# Fitting a minibinder to the lysines and tyrosines of DNAJA3

This site on human DnaJ homolog subfamily A member 3 (DNAJA3) poses a mixed chemical problem. Its helices display tyrosines and small hydrophobic patches among lysines, so a binder has to cover the nonpolar surface while leaving the charges paired or solvated.

Target sequence: GSSGSSGDYYQILGVPRNASQKEIKKAYYQLAKKYHPDTNKDDPKAKEKFSQLAEAYEVLSDEVKRKQYDAYGSGPSSG

Starting minibinder, 93 residues: SLFRKMMLRRDLIRGVQAVDDPDVEGTKQMFLRMLREVKVNKIPDLIPDMMVIIAKDDRLSVVYDYMYPVLMKHDDLIEKYFNQPEGEDDDDN

The binder's helix 3 lies against target K25, Y28 and Y57, while helix 4 runs from target H36 past K33 and Y29 to K22. All structures and binding changes here are computed predictions, not observations. Each mutant is built on the running best and compared with it.

## Y64W

Binder Y64, on helix 4, rests against target H36. With tryptophan here, the binder is predicted to bind more readily, and Y64W joins the running best. W64 keeps the histidine contact and also reaches target D38, so the larger ring probably helps by covering more of this edge of the site.

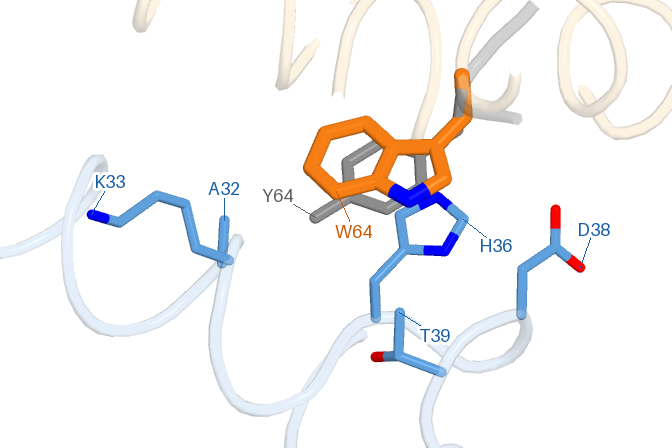
Y64W beside target H36 and D38, with the old side chain gray, the new one orange and target residues blue. The close-ups each come from a single predicted structure, whose polar contacts are dashed; the text counts only contacts that most of the models share.

## F82L

Near the end of helix 4, binder F82 lies across target K22, K25 and K26. Per the model, leucine probably lowers affinity, so F82 stays. L82 picks up target Y29 but loses K22. Lysines have long hydrocarbon stems, which a broad ring may span better than a short branched chain.

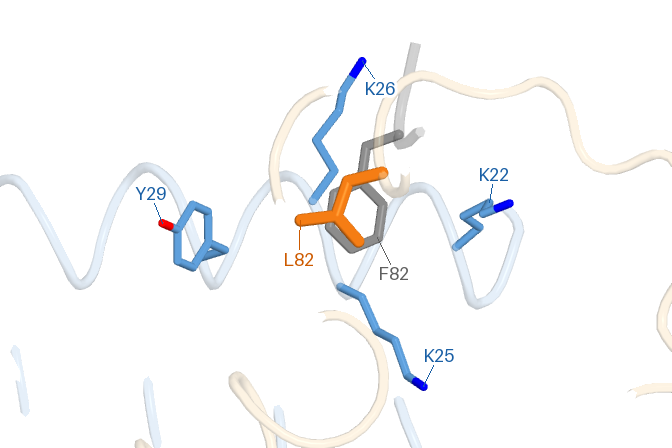
F82L with target K22, K25, K26 and Y29.

## E79M

Binder E79, on helix 4, touches target Y29, hydrogen-bonds to Q30 and forms a salt bridge with K33. Methionine is expected to leave the complex about as stable, and is not kept. M79 lies against target K26, Y29 and Q30, suggesting that nonpolar packing offsets the lost polar bonds.

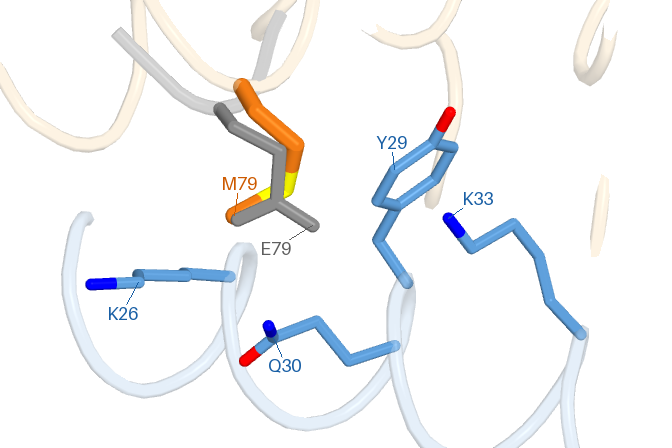
E79M among target K26, Y29, Q30 and K33.

## D49G

On helix 3, binder D49 pairs with target K25 and hydrogen-bonds to Y57. In this binder, glycine reduces predicted binding. G49 makes neither bond and only grazes target Y57. Binder D45 gains a salt bridge to that lysine, but apparently cannot compensate, and glycine's flexibility may also loosen the helix.

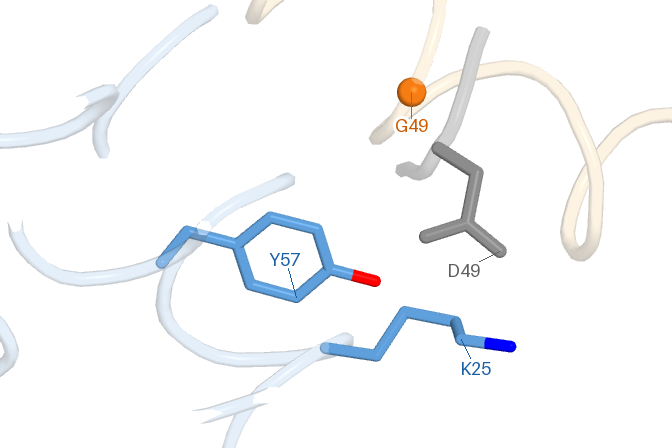
D49G facing target K25 and Y57.

## V52F

Binder V52, on helix 3, sits on a patch formed by target Y28, A54 and Y57. With phenylalanine, the binder is modelled to bind much as before, and valine stays. F52 keeps these neighbours and adds target E58. The patch seems to accept extra bulk without rewarding it.

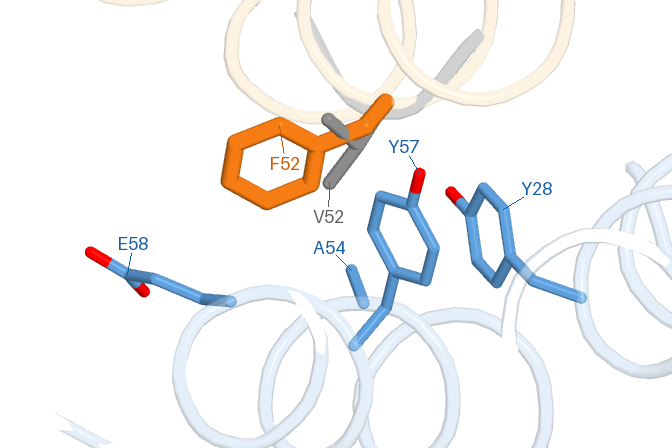
V52F against target Y28, A54, Y57 and E58.

## D45Y

Binder D45, early in helix 3, shares a backbone hydrogen bond with target K25. According to the model, tyrosine probably lowers affinity sharply. Y45 leans on target K22 and K25, while binder M72 and E79 lose contact with target K33. Removing a negative charge beside the lysines may unsettle the wider interface.

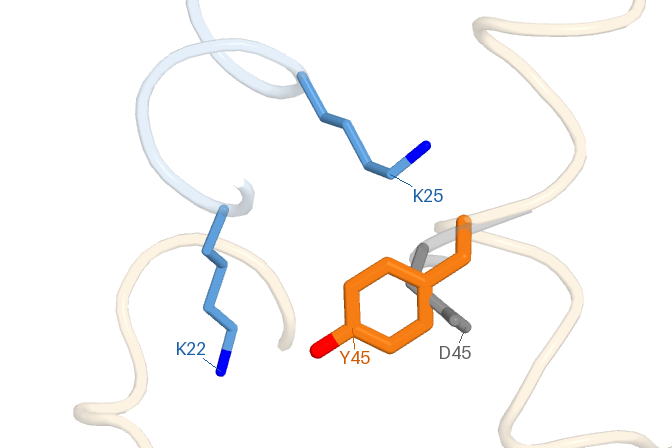
D45Y near target K22 and K25.

## G26A

Binder G26, on helix 2, has no persistent contact with the target. Alanine is expected to weaken the complex. A26 makes no lasting contact either, and although some interactions rearrange elsewhere, they do not clearly explain the loss.

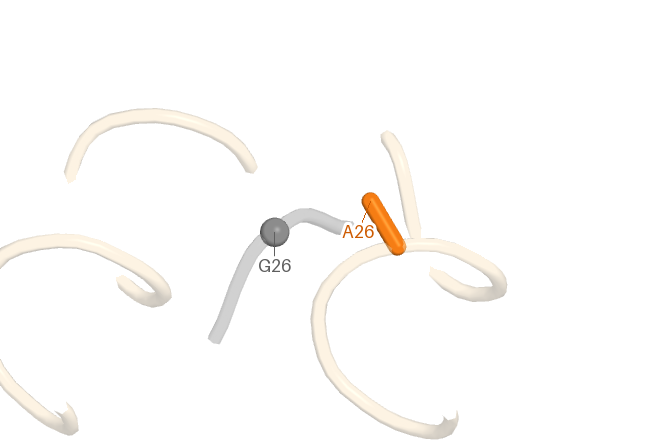
G26A, with the old binder overlaid on the new pose and no target residue close enough to draw.

## L71W

Binder L71, on helix 4, only brushes target Y29. Tryptophan here hardly alters predicted binding and is not retained. W71 settles against target Y29 and K33, but the binder shifts, and its D49 loses the bonds to target K25 and Y57. The gains and losses plausibly cancel.

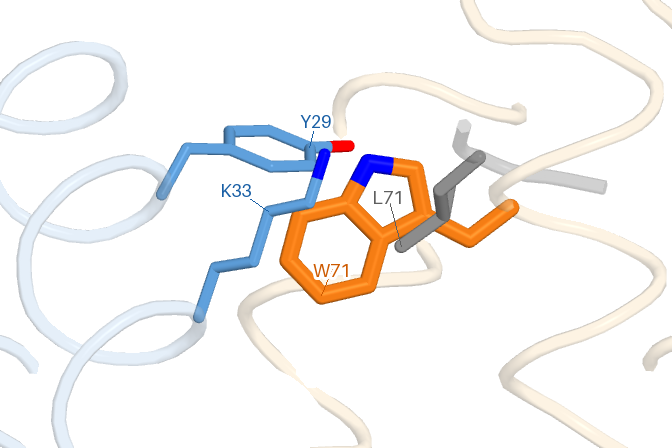
L71W beside target Y29 and K33.

## W64F

The binder's W64 contacts target H36 and D38. With phenylalanine in its place, the binder is predicted to bind less readily, so tryptophan stays. F64 reaches only target H36, as the original tyrosine did. Both smaller rings fall short, which points to the reach of the indole, more than removal of the tyrosine hydroxyl, as the advantage.

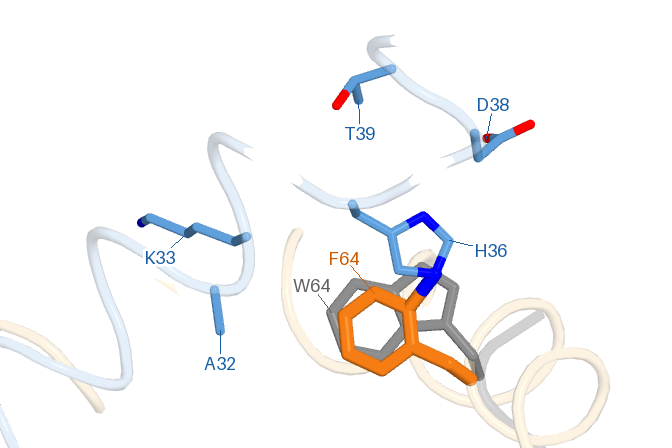
W64F with target K33, H36 and D38.

## Y81R

Binder Y81, on helix 4, lies along target K22 and shares a backbone hydrogen bond with it. The model suggests that arginine lowers affinity. R81 scarcely meets that lysine, and binder D45 and D49 lose their bonds to target K25. Lost ring packing and repulsion from the lysines are both plausible causes.

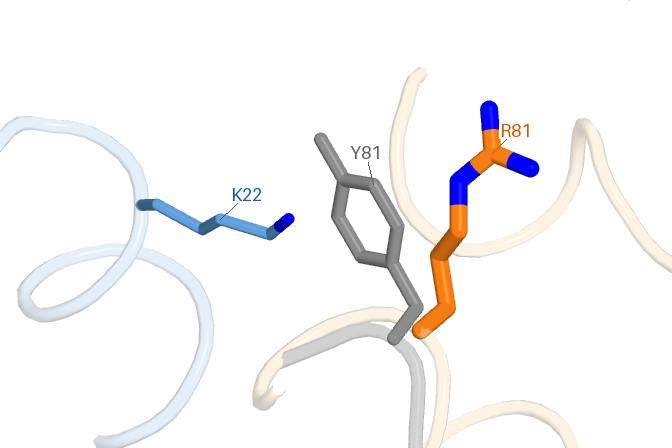
Y81R next to target K22.

## S61D

Binder S61, on helix 4, has no stable partner on the target. Aspartate is expected to leave the strength of the complex essentially unchanged, and serine stays. D61 finds no partner either, so its charge probably remains in solvent.

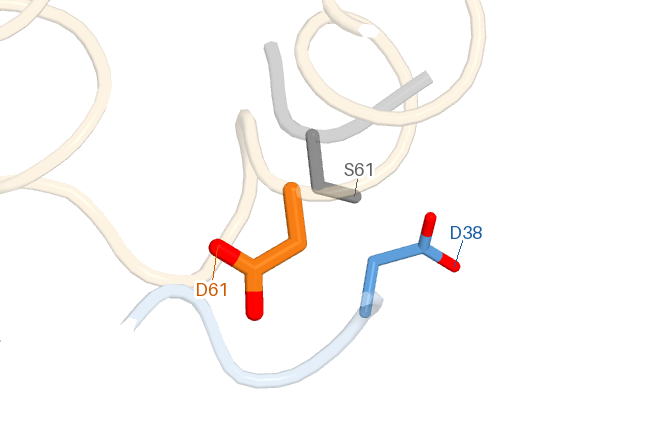
S61D in the vicinity of target D38.

## D45Q

This substitution replaces binder D45, with its backbone hydrogen bond to target K25, by a neutral amide. Glutamine greatly reduces computed binding. Q45 hardly reaches the lysine, binder D49 loses its salt bridge, and binder F82 loses target K22. Since tyrosine and glutamine both do badly, aromatic bulk alone is an unlikely explanation. Aspartate's charge, short reach or both seem to matter.

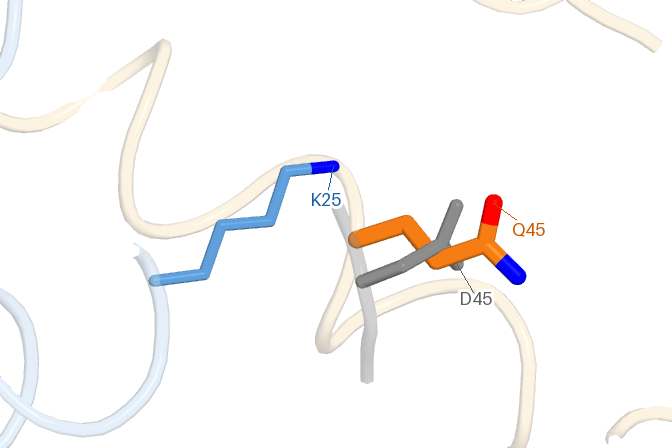
D45Q beside target K25.

## D75Y

On helix 4, binder D75 hydrogen-bonds to target Y29 and pairs with K33. With tyrosine, the binder is predicted to engage the target less readily. Y75 makes only glancing contact with either residue, so it seems to give up the polar bonds without useful packing in return.

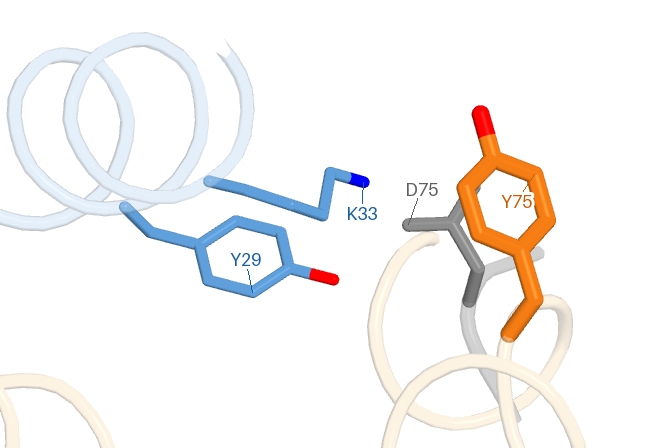
D75Y with target Y29 and K33.

## D23L

Binder D23 lies in a loop and has no regular contact with the target. Per the model, leucine probably boosts affinity, and D23L joins Y64W in the running best. L23 also stays off the target, and the contacts do not explain the gain. An effect on the binder's own fold or charge is possible.

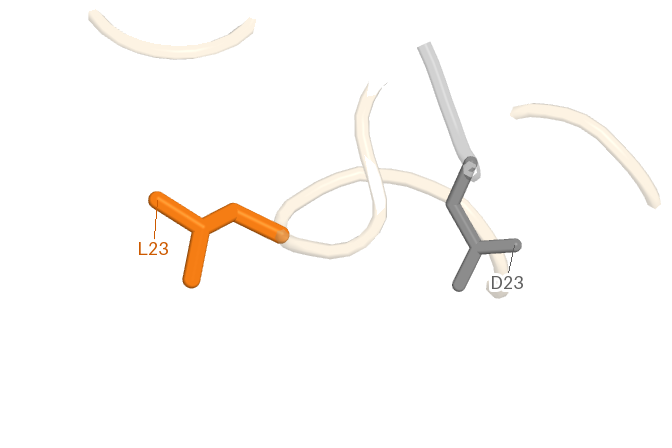
D23L, with the old binder superposed on the new pose and no target residue within drawing range.

## D75E

Here binder D75, the partner of target Y29 and K33, is lengthened by a methylene. The complex is expected to be about as strong, and aspartate stays. E75 keeps the salt bridge but loses the hydrogen bond. Set beside D75Y, this suggests that the charge pair is the more important interaction.

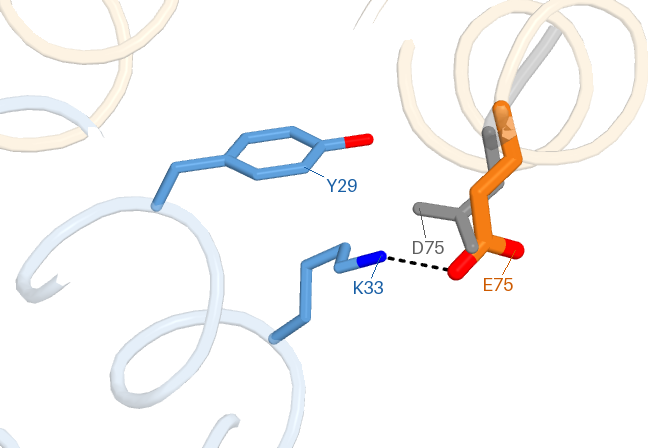
D75E facing target Y29 and K33.

## Q29R

Binder Q29, on helix 2, makes no sustained contact with the target. In this binder, arginine does not appreciably alter modelled binding and is not adopted. R29 likewise stays out of the interface, presumably leaving its charge exposed to water.

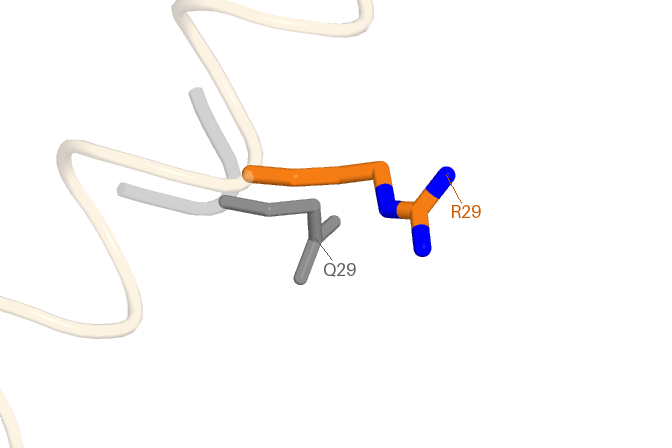
Q29R, with no target residue near enough to show.

## K56R

Binder K56, on helix 3, lies against target E58 and forms a salt bridge with it. With arginine, the binder is predicted to bind about as before, so lysine stays. R56 loses the packing but preserves the bridge, suggesting that either cation serves.

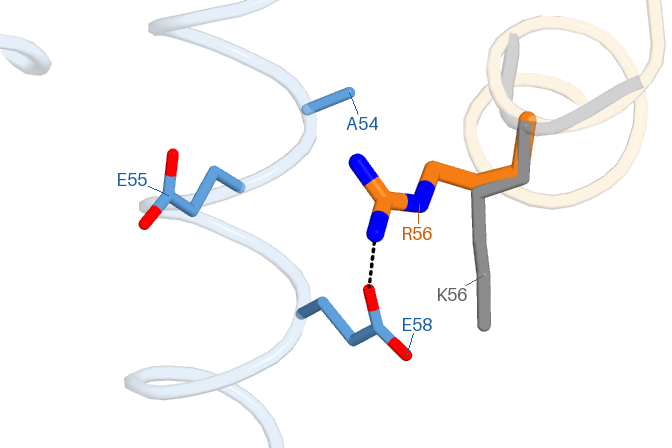
K56R near target A54, E55 and E58.

## M34D

Binder M34, on helix 2, has no consistent target contact. By the model's estimate, aspartate probably leaves affinity about the same, and it is not carried forward. D34 also lacks a target partner, which may explain why so drastic a chemical change is tolerated.

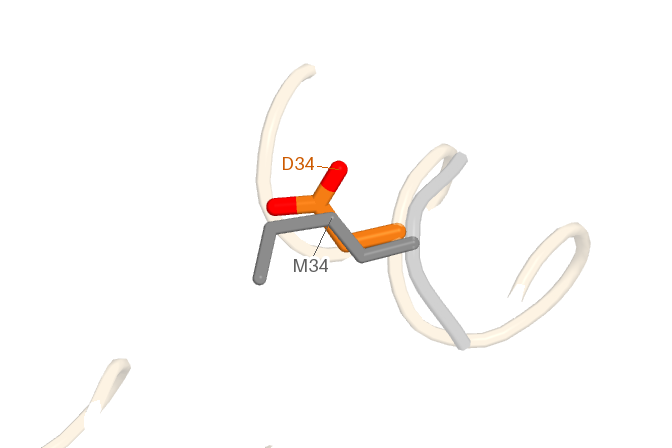
M34D, with no target residue close enough to appear.

## I78E

Binder I78, on helix 4, rests on the ring of target Y29. Glutamate is expected to weaken the complex. E78 still touches that ring, but binder D49 loses its salt bridge and binder W64 loses target K33 and D38. A carboxylate is costly to desolvate and probably suits this aromatic surface less well than isoleucine.

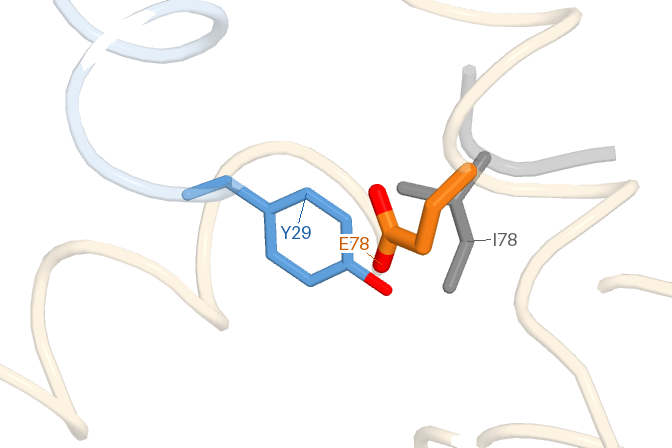
I78E against target Y29.

## The design with Y64W and D23L

The best design overall carries Y64W and D23L, and is predicted to bind far better than the start, with a confidently modelled interface.

Final sequence: SLFRKMMLRRDLIRGVQAVDDPLVEGTKQMFLRMLREVKVNKIPDLIPDMMVIIAKDDRLSVVWDYMYPVLMKHDDLIEKYFNQPEGEDDDDN

In this complex, binder W64 contacts target K33, H36 and D38, and also hydrogen-bonds to the histidine.

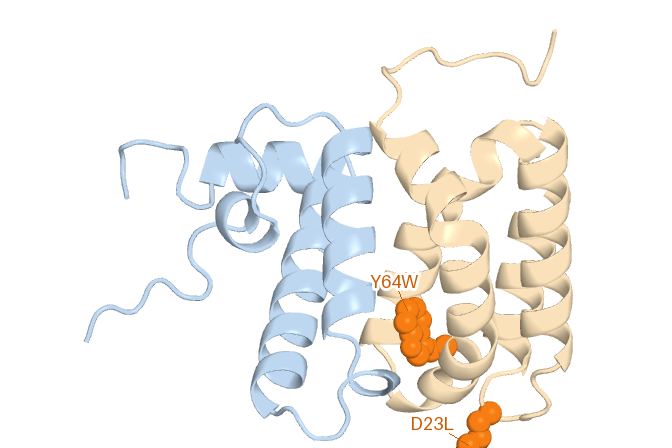
The whole final complex, with the target pale blue, the binder pale orange and the substituted side chains L23 and W64 as orange spheres.

## What this target wants from a binder

The predictions favor acids facing the target's lysines: aspartate at binder positions 45 and 49 near target K25, and either acid at 75 opposite target K33. Position 45 is the most sensitive of those tested.

They also favor broad rings at both ends of the site, with binder W64 against target H36 and binder Y81 and F82 on the lysine stems around target K22. Between them, binder position 78 suits a hydrophobic side chain against target Y29. There is more latitude at binder positions 52 (valine or phenylalanine), 56 (lysine or arginine) and 79 (glutamate or methionine). Away from the interface, the binder does better with L23 and G26, for reasons the contacts leave open.

The predictions argue against removing the acids at binder positions 45, 49 and 75, shrinking the side chains at 64 and 82, or introducing a positive charge at 81 or a negative one at 78. Added bulk alone, as at 52 and 71, makes new contacts without improving predicted affinity.